Side-chain substitutions in a nanobody against a streptococcal protein tyrosine phosphatase

The target, a protein tyrosine phosphatase from Streptococcus: MNNLTLLKEYNFRDLGNHLTQTGQKIKPKTLFRSSKLFGISKIDVDLLQSYGITKVIDFRSANEIKKAPDPDIKNIKNIVIPIFYNDDSELTEFPIEFFNKSDAGFQHMIKTYDQMINQKQSKLGYKKFFRLLLSHPKDESLLFHCSMGKDRTGIASLFLLYILGVDMNDIFHDYLLSNKYLINVRKENIEYVNNHSGNVILMHNLLSLSSAKEEYINRVLNVLDKEYGGILRYINTELGISSQEIEELKDRYLF

The starting nanobody (VHH): QVKLEESGGGLVQAGGSLRLSCAASGRTFLIDAVGWFRQTPGKERELVAAINWDDGRTHYADSVKGRFTISRDNAKSTVYLQMNSLKPEDTAVYYCAALSLDLATLYWGPGTQVTVSS

Residues are numbered sequentially along each chain, not by an antibody scheme. The site was largely helical, with a hydrophobic surface formed by target F94, P95, I96, F98, F99, L202, L206 and L209. The binder covered it with A33 in CDR1, A50 and N52 in CDR2, L99, L101, A104 and L106 in CDR3, and framework residues F37, L47 and W108. Charged target residues at the site included E64, K67 and E93.

All structures and binding effects described here were predicted, not measured. Each variant was made from the running best, initially the starting nanobody, and compared with it.

Variant 1. D32N/D102I was predicted to bind worse and was dropped. Binder D32, in CDR1, had only grazed target P95, while D102, in CDR3, had sat near the like-charged target E64. Removing such a repulsion might seem helpful, but the variant could not be placed reliably on the target, and the effects of losing the two carboxylates could not be separated.

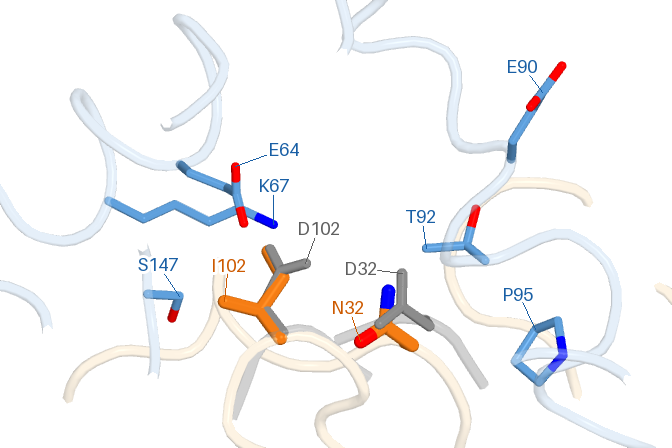
D32N/D102I is shown near target E64, K67, P95 and S147, with old side chains gray, new ones orange and target residues blue. Only one of the repeated predictions is pictured each time, with dashes for its possible hydrogen bonds; the text follows the consensus of the predictions, so the two can differ.

Variant 2. N52Y/L99N was predicted to bind far worse and was discarded. In CDR2, N52 had hydrogen-bonded to the backbone of target T92 and rested against I96. In CDR3, L99 had covered target P95 and F98. No dependable complex emerged. Tyrosine may have been too large to keep the hydrogen bond, or asparagine too polar for the surface under the leucine.

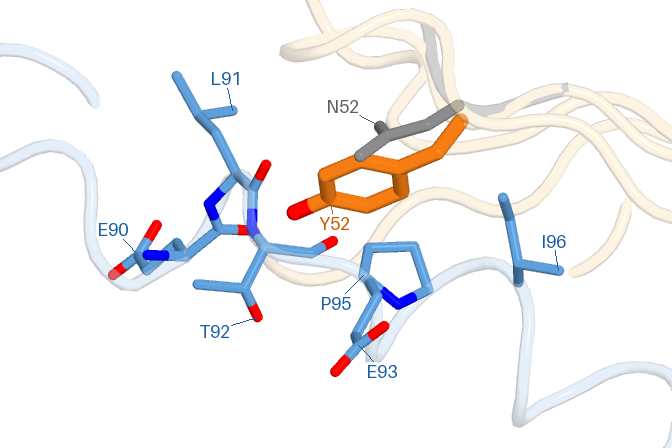
N52Y is shown near target T92, E93 and I96, with the variant laid onto the earlier pose.

Variant 3. W53S left predicted binding about the same, so the running best did not change. Neither tryptophan nor serine at this CDR2 position made a lasting contact with the target, which probably explains why removing so large a side chain mattered so little.

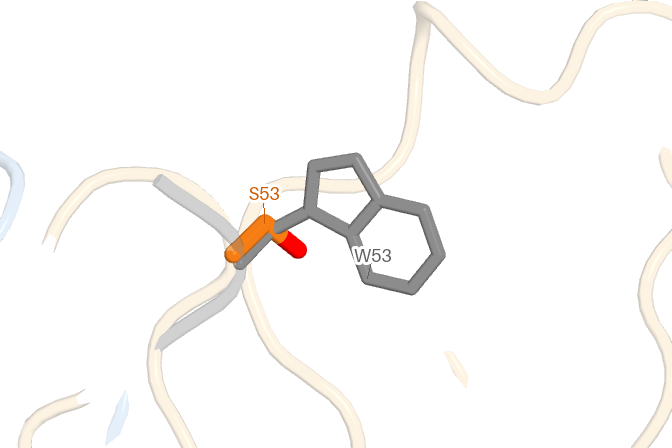
W53S is shown with the old binder laid onto the new pose and no target residue near enough to draw.

Variant 4. H59Q/L101M was predicted to bind about as well as the running best and was not kept. In CDR2, glutamine preserved histidine's contact with target I96 and its hydrogen bond to N100, though not its packing against N100. In CDR3, methionine traded target F94 for P95, F98 and H108. Elsewhere, binder D32 gained a salt bridge to target K67, and the backbone of binder R45 lost a hydrogen bond to target N199. The gains and losses apparently balanced.

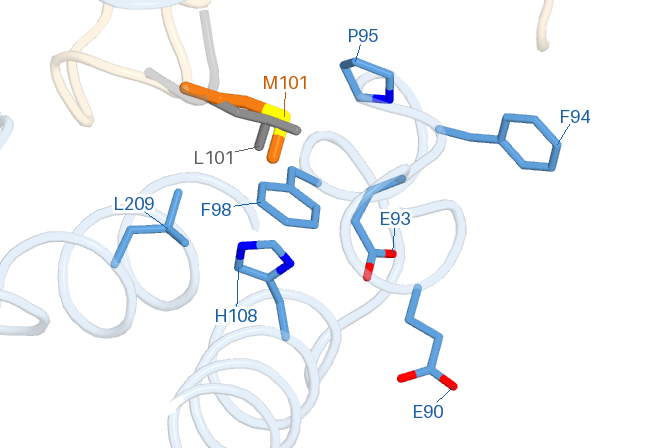
L101M is shown among target F94, P95, F98 and H108.

Variant 5. With A33M/G35Y, the nanobody was predicted to bind far worse, and both substitutions were dropped. These small CDR1 residues had faced the hydrophobic surface, A33 lying against target P95 and F99, and G35 just reaching target F99. The variant had no well-defined placement. Crowding was a plausible cause, although neither substitution could be blamed individually.

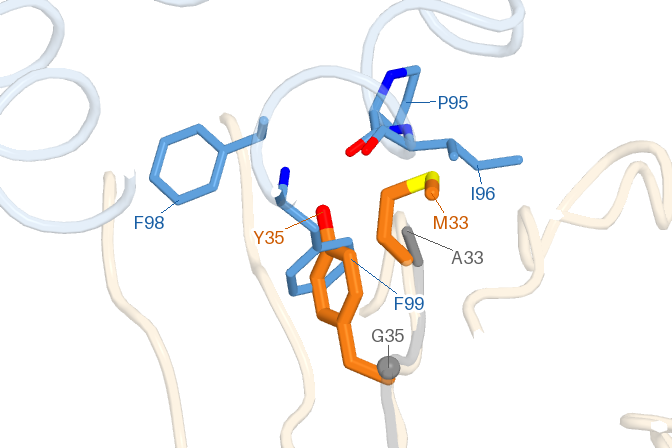
A33M/G35Y is shown near target P95, I96, F98 and F99, with the variant laid onto the earlier pose.

Variant 6. D32G was predicted to bind far worse and was set aside. The aspartate's faint contact with target P95 did not explain so large a loss, and the new arrangement was too uncertain to interpret. Glycine may have loosened CDR1, which would fit the milder loss in variant 1, where asparagine kept a side chain of similar shape.

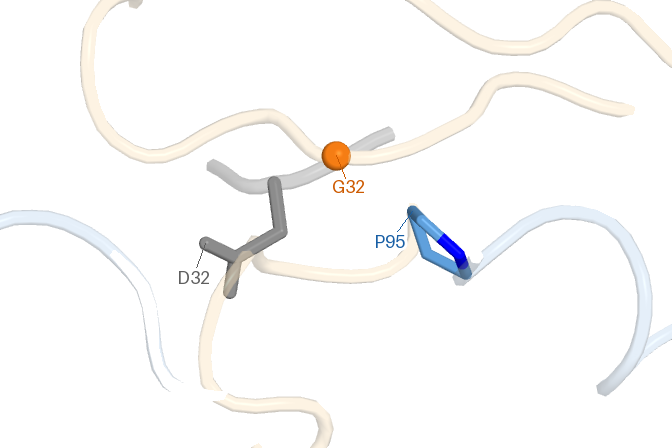
D32G is shown beside target P95.

Variant 7. L99Y/L101F gave a nanobody predicted to bind far worse, so both CDR3 leucines stayed. L99 had lain against target P95 and F98, and L101 against target F94. With aromatic rings in their place, no reliable binding geometry was found. Rings often suit hydrophobic surfaces, but one or both may have been too bulky or rigid here.

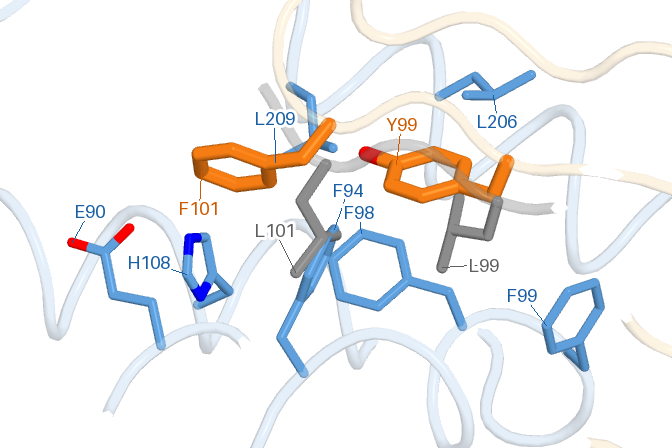
L99Y/L101F is shown among target F94, F98, F99, H108 and L209.

Variant 8. F29I/L99K was predicted to bind far worse and was not carried forward. The substitutions removed a CDR1 ring that had leaned on target K67 and put a charge where binder L99 had met target P95 and F98. The new contacts could not be established. Burying lysine without a countercharge is usually costly, though the lost ring may also have contributed.

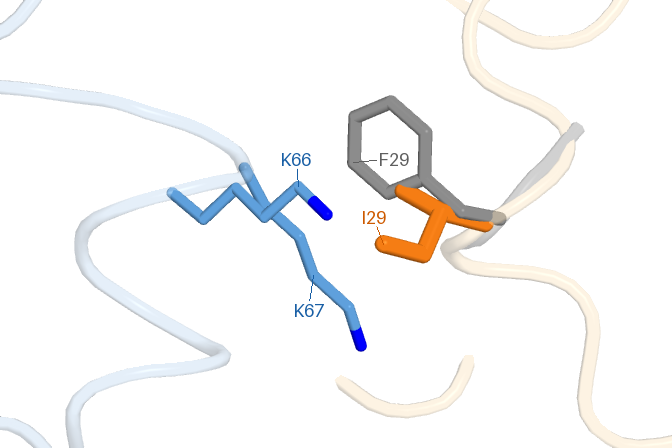
F29I is shown near target K66 and K67, with the variant laid onto the earlier pose.

Variant 9. For A33F/L101I, predicted binding was essentially unchanged, and the running best stood. The binder shifted on the target. Its F33 spread along target L91 through P95, giving up alanine's contact with F99, while binder residue 101 moved from target F94 to L91 and L209. CDR1 gained a backbone hydrogen bond from I31 and a salt bridge from D32, both to target K67, and binder F29 replaced R27 against target F38. Framework F37 and R45 lost their packing against target L202 and H196, respectively. A large residue could therefore fit at position 33, seemingly at the price of rearrangement.

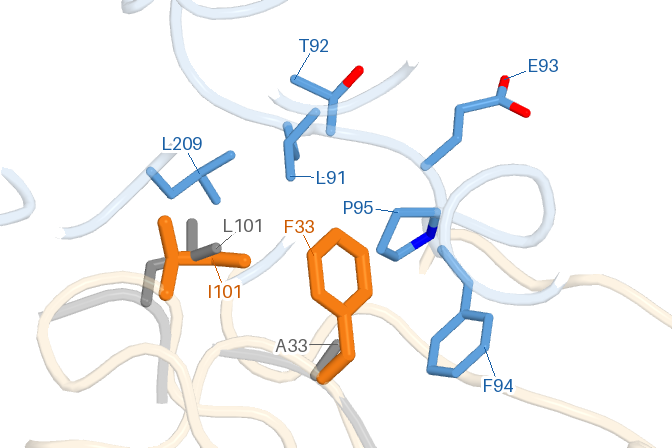
A33F/L101I is shown near target L91 through P95 and L209, with the old binder laid onto the new pose.

Variant 10. F29D/L99R was predicted to bind far worse and was rejected. Both substitutions replaced nonpolar packing with charge, at target K67 for binder residue 29 and at target P95 and F98 for residue 99. Aspartate could in principle pair with the lysine, but no trustworthy complex supported this. As in variant 8, a charge on the hydrophobic surface was a likely burden, though not an isolated one.

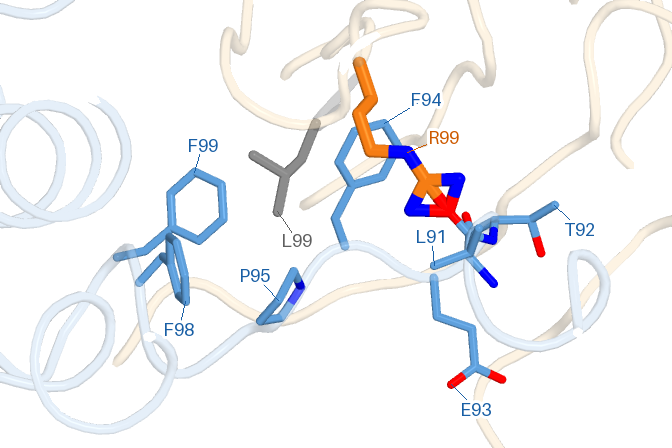
L99R is shown near target F94, P95, F98 and F99.

Variant 11. A33R was predicted to bind far worse, and alanine was retained. Its methyl group had fitted against target P95 and F99, whereas the arginine variant found no clear orientation. Since phenylalanine had been tolerated in variant 9, size alone seemed an incomplete explanation, and a charge in nonpolar surroundings probably contributed.

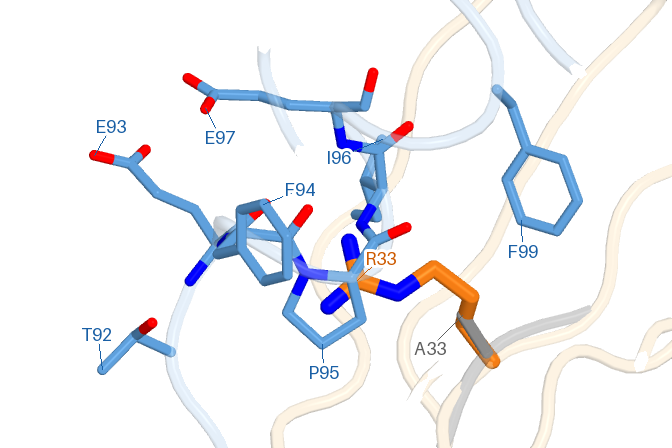
A33R is shown near target E93, P95, I96 and F99, with the variant laid onto the earlier pose.

Variant 12. L101I/T105S was predicted to bind better and became the running best. Where leucine had met target F94, isoleucine lay against P95, F98 and L209. Further along CDR3, serine brushed target N189 and L206 much as threonine had. The contacts suggested a better fit for the beta-branched isoleucine, but neither substitution was tested alone, and L101I had brought no net gain alongside A33F.

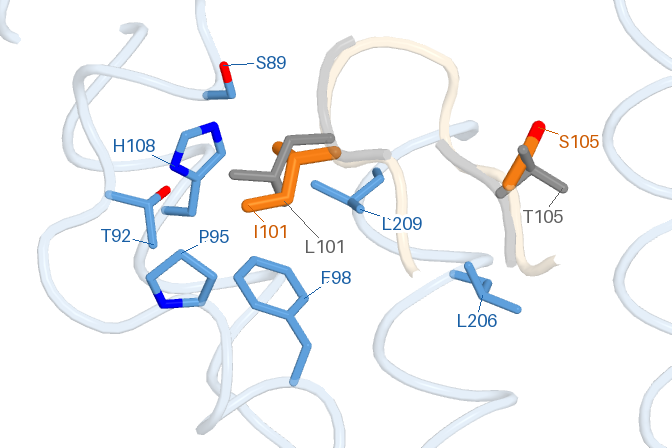
L101I/T105S is shown among target P95, F98, L206 and L209.

Variant 13. A104T was predicted to bind far worse than the new running best and was dropped. This CDR3 alanine had nestled against target L209 and S210, with its backbone hydrogen-bonded to target N189. The variant's placement was uncertain, but threonine's branch may have pushed the loop away, disturbing both the packing and the hydrogen bond.

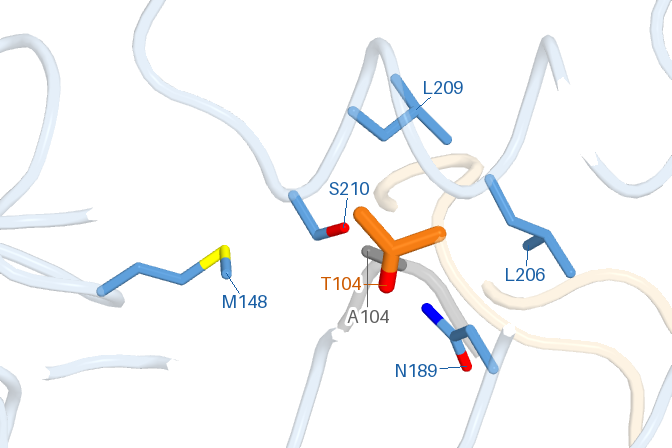
A104T is shown near target M148, N189, L209 and S210, with the variant laid onto the earlier pose.

Variant 14. With L30I/D55N, the nanobody was predicted to bind better, and both substitutions were carried forward. In CDR1, residue 30 lost its marginal contact with target K67. In CDR2, N55 just reached target E90, where aspartate had made no stable contact. Binder A50 also lost contact with target I96. These changes did not readily explain the gain, although removing a negative charge near target E90 and E93 may have eased repulsion.

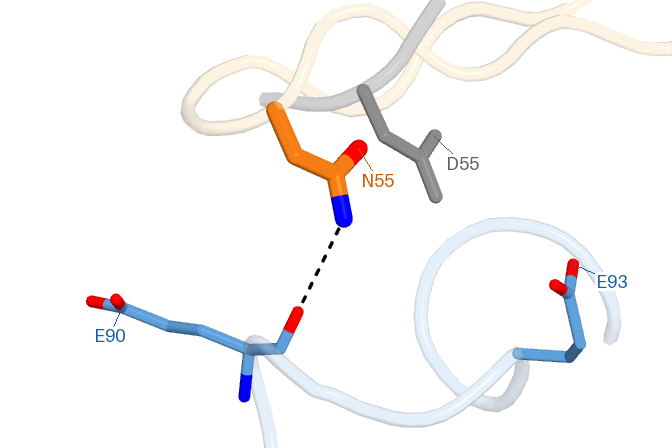
D55N is shown near target E90 and E93.

Variant 15. L103A was predicted to bind better and joined the running best. This CDR3 leucine had only skimmed target K36 and V185, and alanine sat just as lightly by target S147 and M148. Further away, binder T28 and I30 gained contacts with target F38 and N63, respectively. Binder F29 left target K67, and binder R27 lost a hydrogen bond to that lysine's backbone while approaching its like charge. Framework L47 lost contact with target N100. Trimming a little-used side chain may have let the binder settle differently, but these mixed changes gave no clear cause.

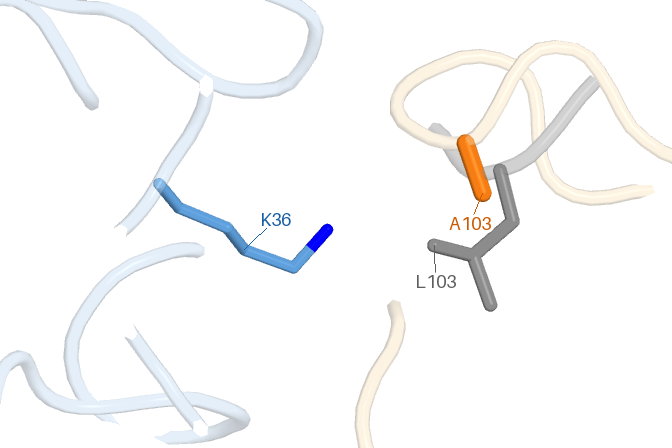
L103A is shown beside target K36.

Variant 16. L99W/D102L was predicted to bind far worse and was discarded. Binder L99 had covered target P95 and F98. Binder D102, despite its charge, had lain against target E64 and made a backbone hydrogen bond to target S147. No convincing complex was obtained. Tryptophan may have overfilled the leucine's space, or replacing the aspartate may have disturbed CDR3.

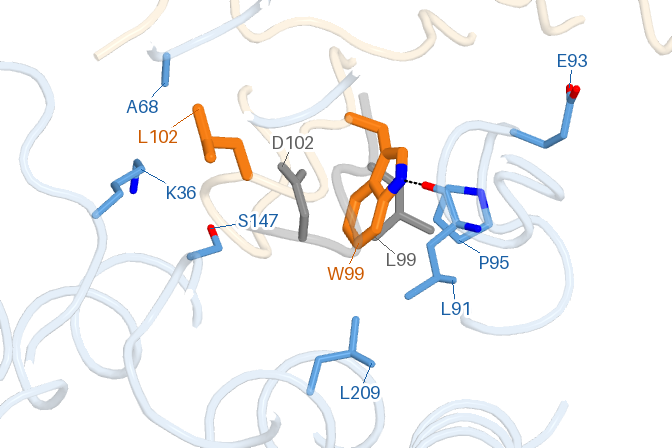
L99W/D102L is shown near target A68, P95, S147 and L209.

The best design overall was variant 15, which carried L30I/D55N/L101I/L103A/T105S. It was predicted to bind far better than the starting nanobody, and its interface was modelled with confidence.

Its sequence: QVKLEESGGGLVQAGGSLRLSCAASGRTFIIDAVGWFRQTPGKERELVAAINWDNGRTHYADSVKGRFTISRDNAKSTVYLQMNSLKPEDTAVYYCAALSIDAASLYWGPGTQVTVSS

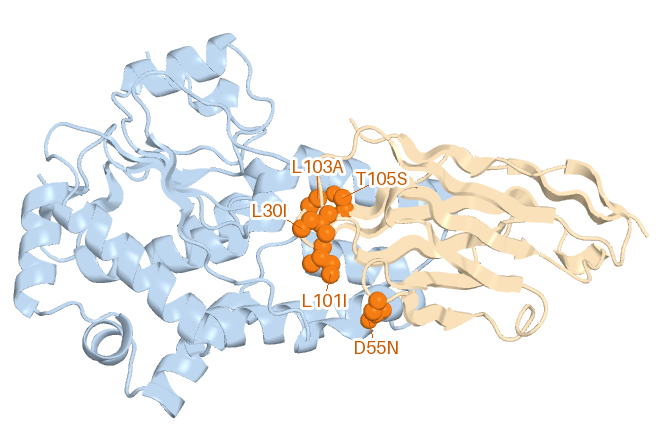
The whole final complex is shown with the target pale blue, the binder pale orange and the side chains that differ from the start as orange spheres.

The predictions favored a binder that covered the target's hydrophobic surface with medium-sized aliphatic side chains from CDR3. In the final model, binder L99 lay on target P95 and F98, I101 had moved to target F94 and H108, and L106 met target F98, F99 and L202. Binder A33 and A50 and framework F37, L47 and W108 extended this cover. Around it, binder N52, H59, S105 and R45 hydrogen-bonded to target T92, N100, N189 and Y192, respectively, and binder R57 formed a salt bridge with target E93. The framework residues, R57 and L106 were never varied, so their importance was inferred from contacts alone.

The predictions also favored alanine at binder positions 103 and 104 and aspartate at 32. Isoleucine at 101 with serine at 105, and isoleucine at 30 with neutral asparagine at 55, were favored as pairs, while position 53 tolerated a much smaller side chain. The clearest substitutions to avoid were D32G, A33R and A104T. Every variant with a polar, charged or aromatic residue at binder position 99 was also predicted to bind far worse. Each carried a second substitution, but together they argued for keeping leucine there.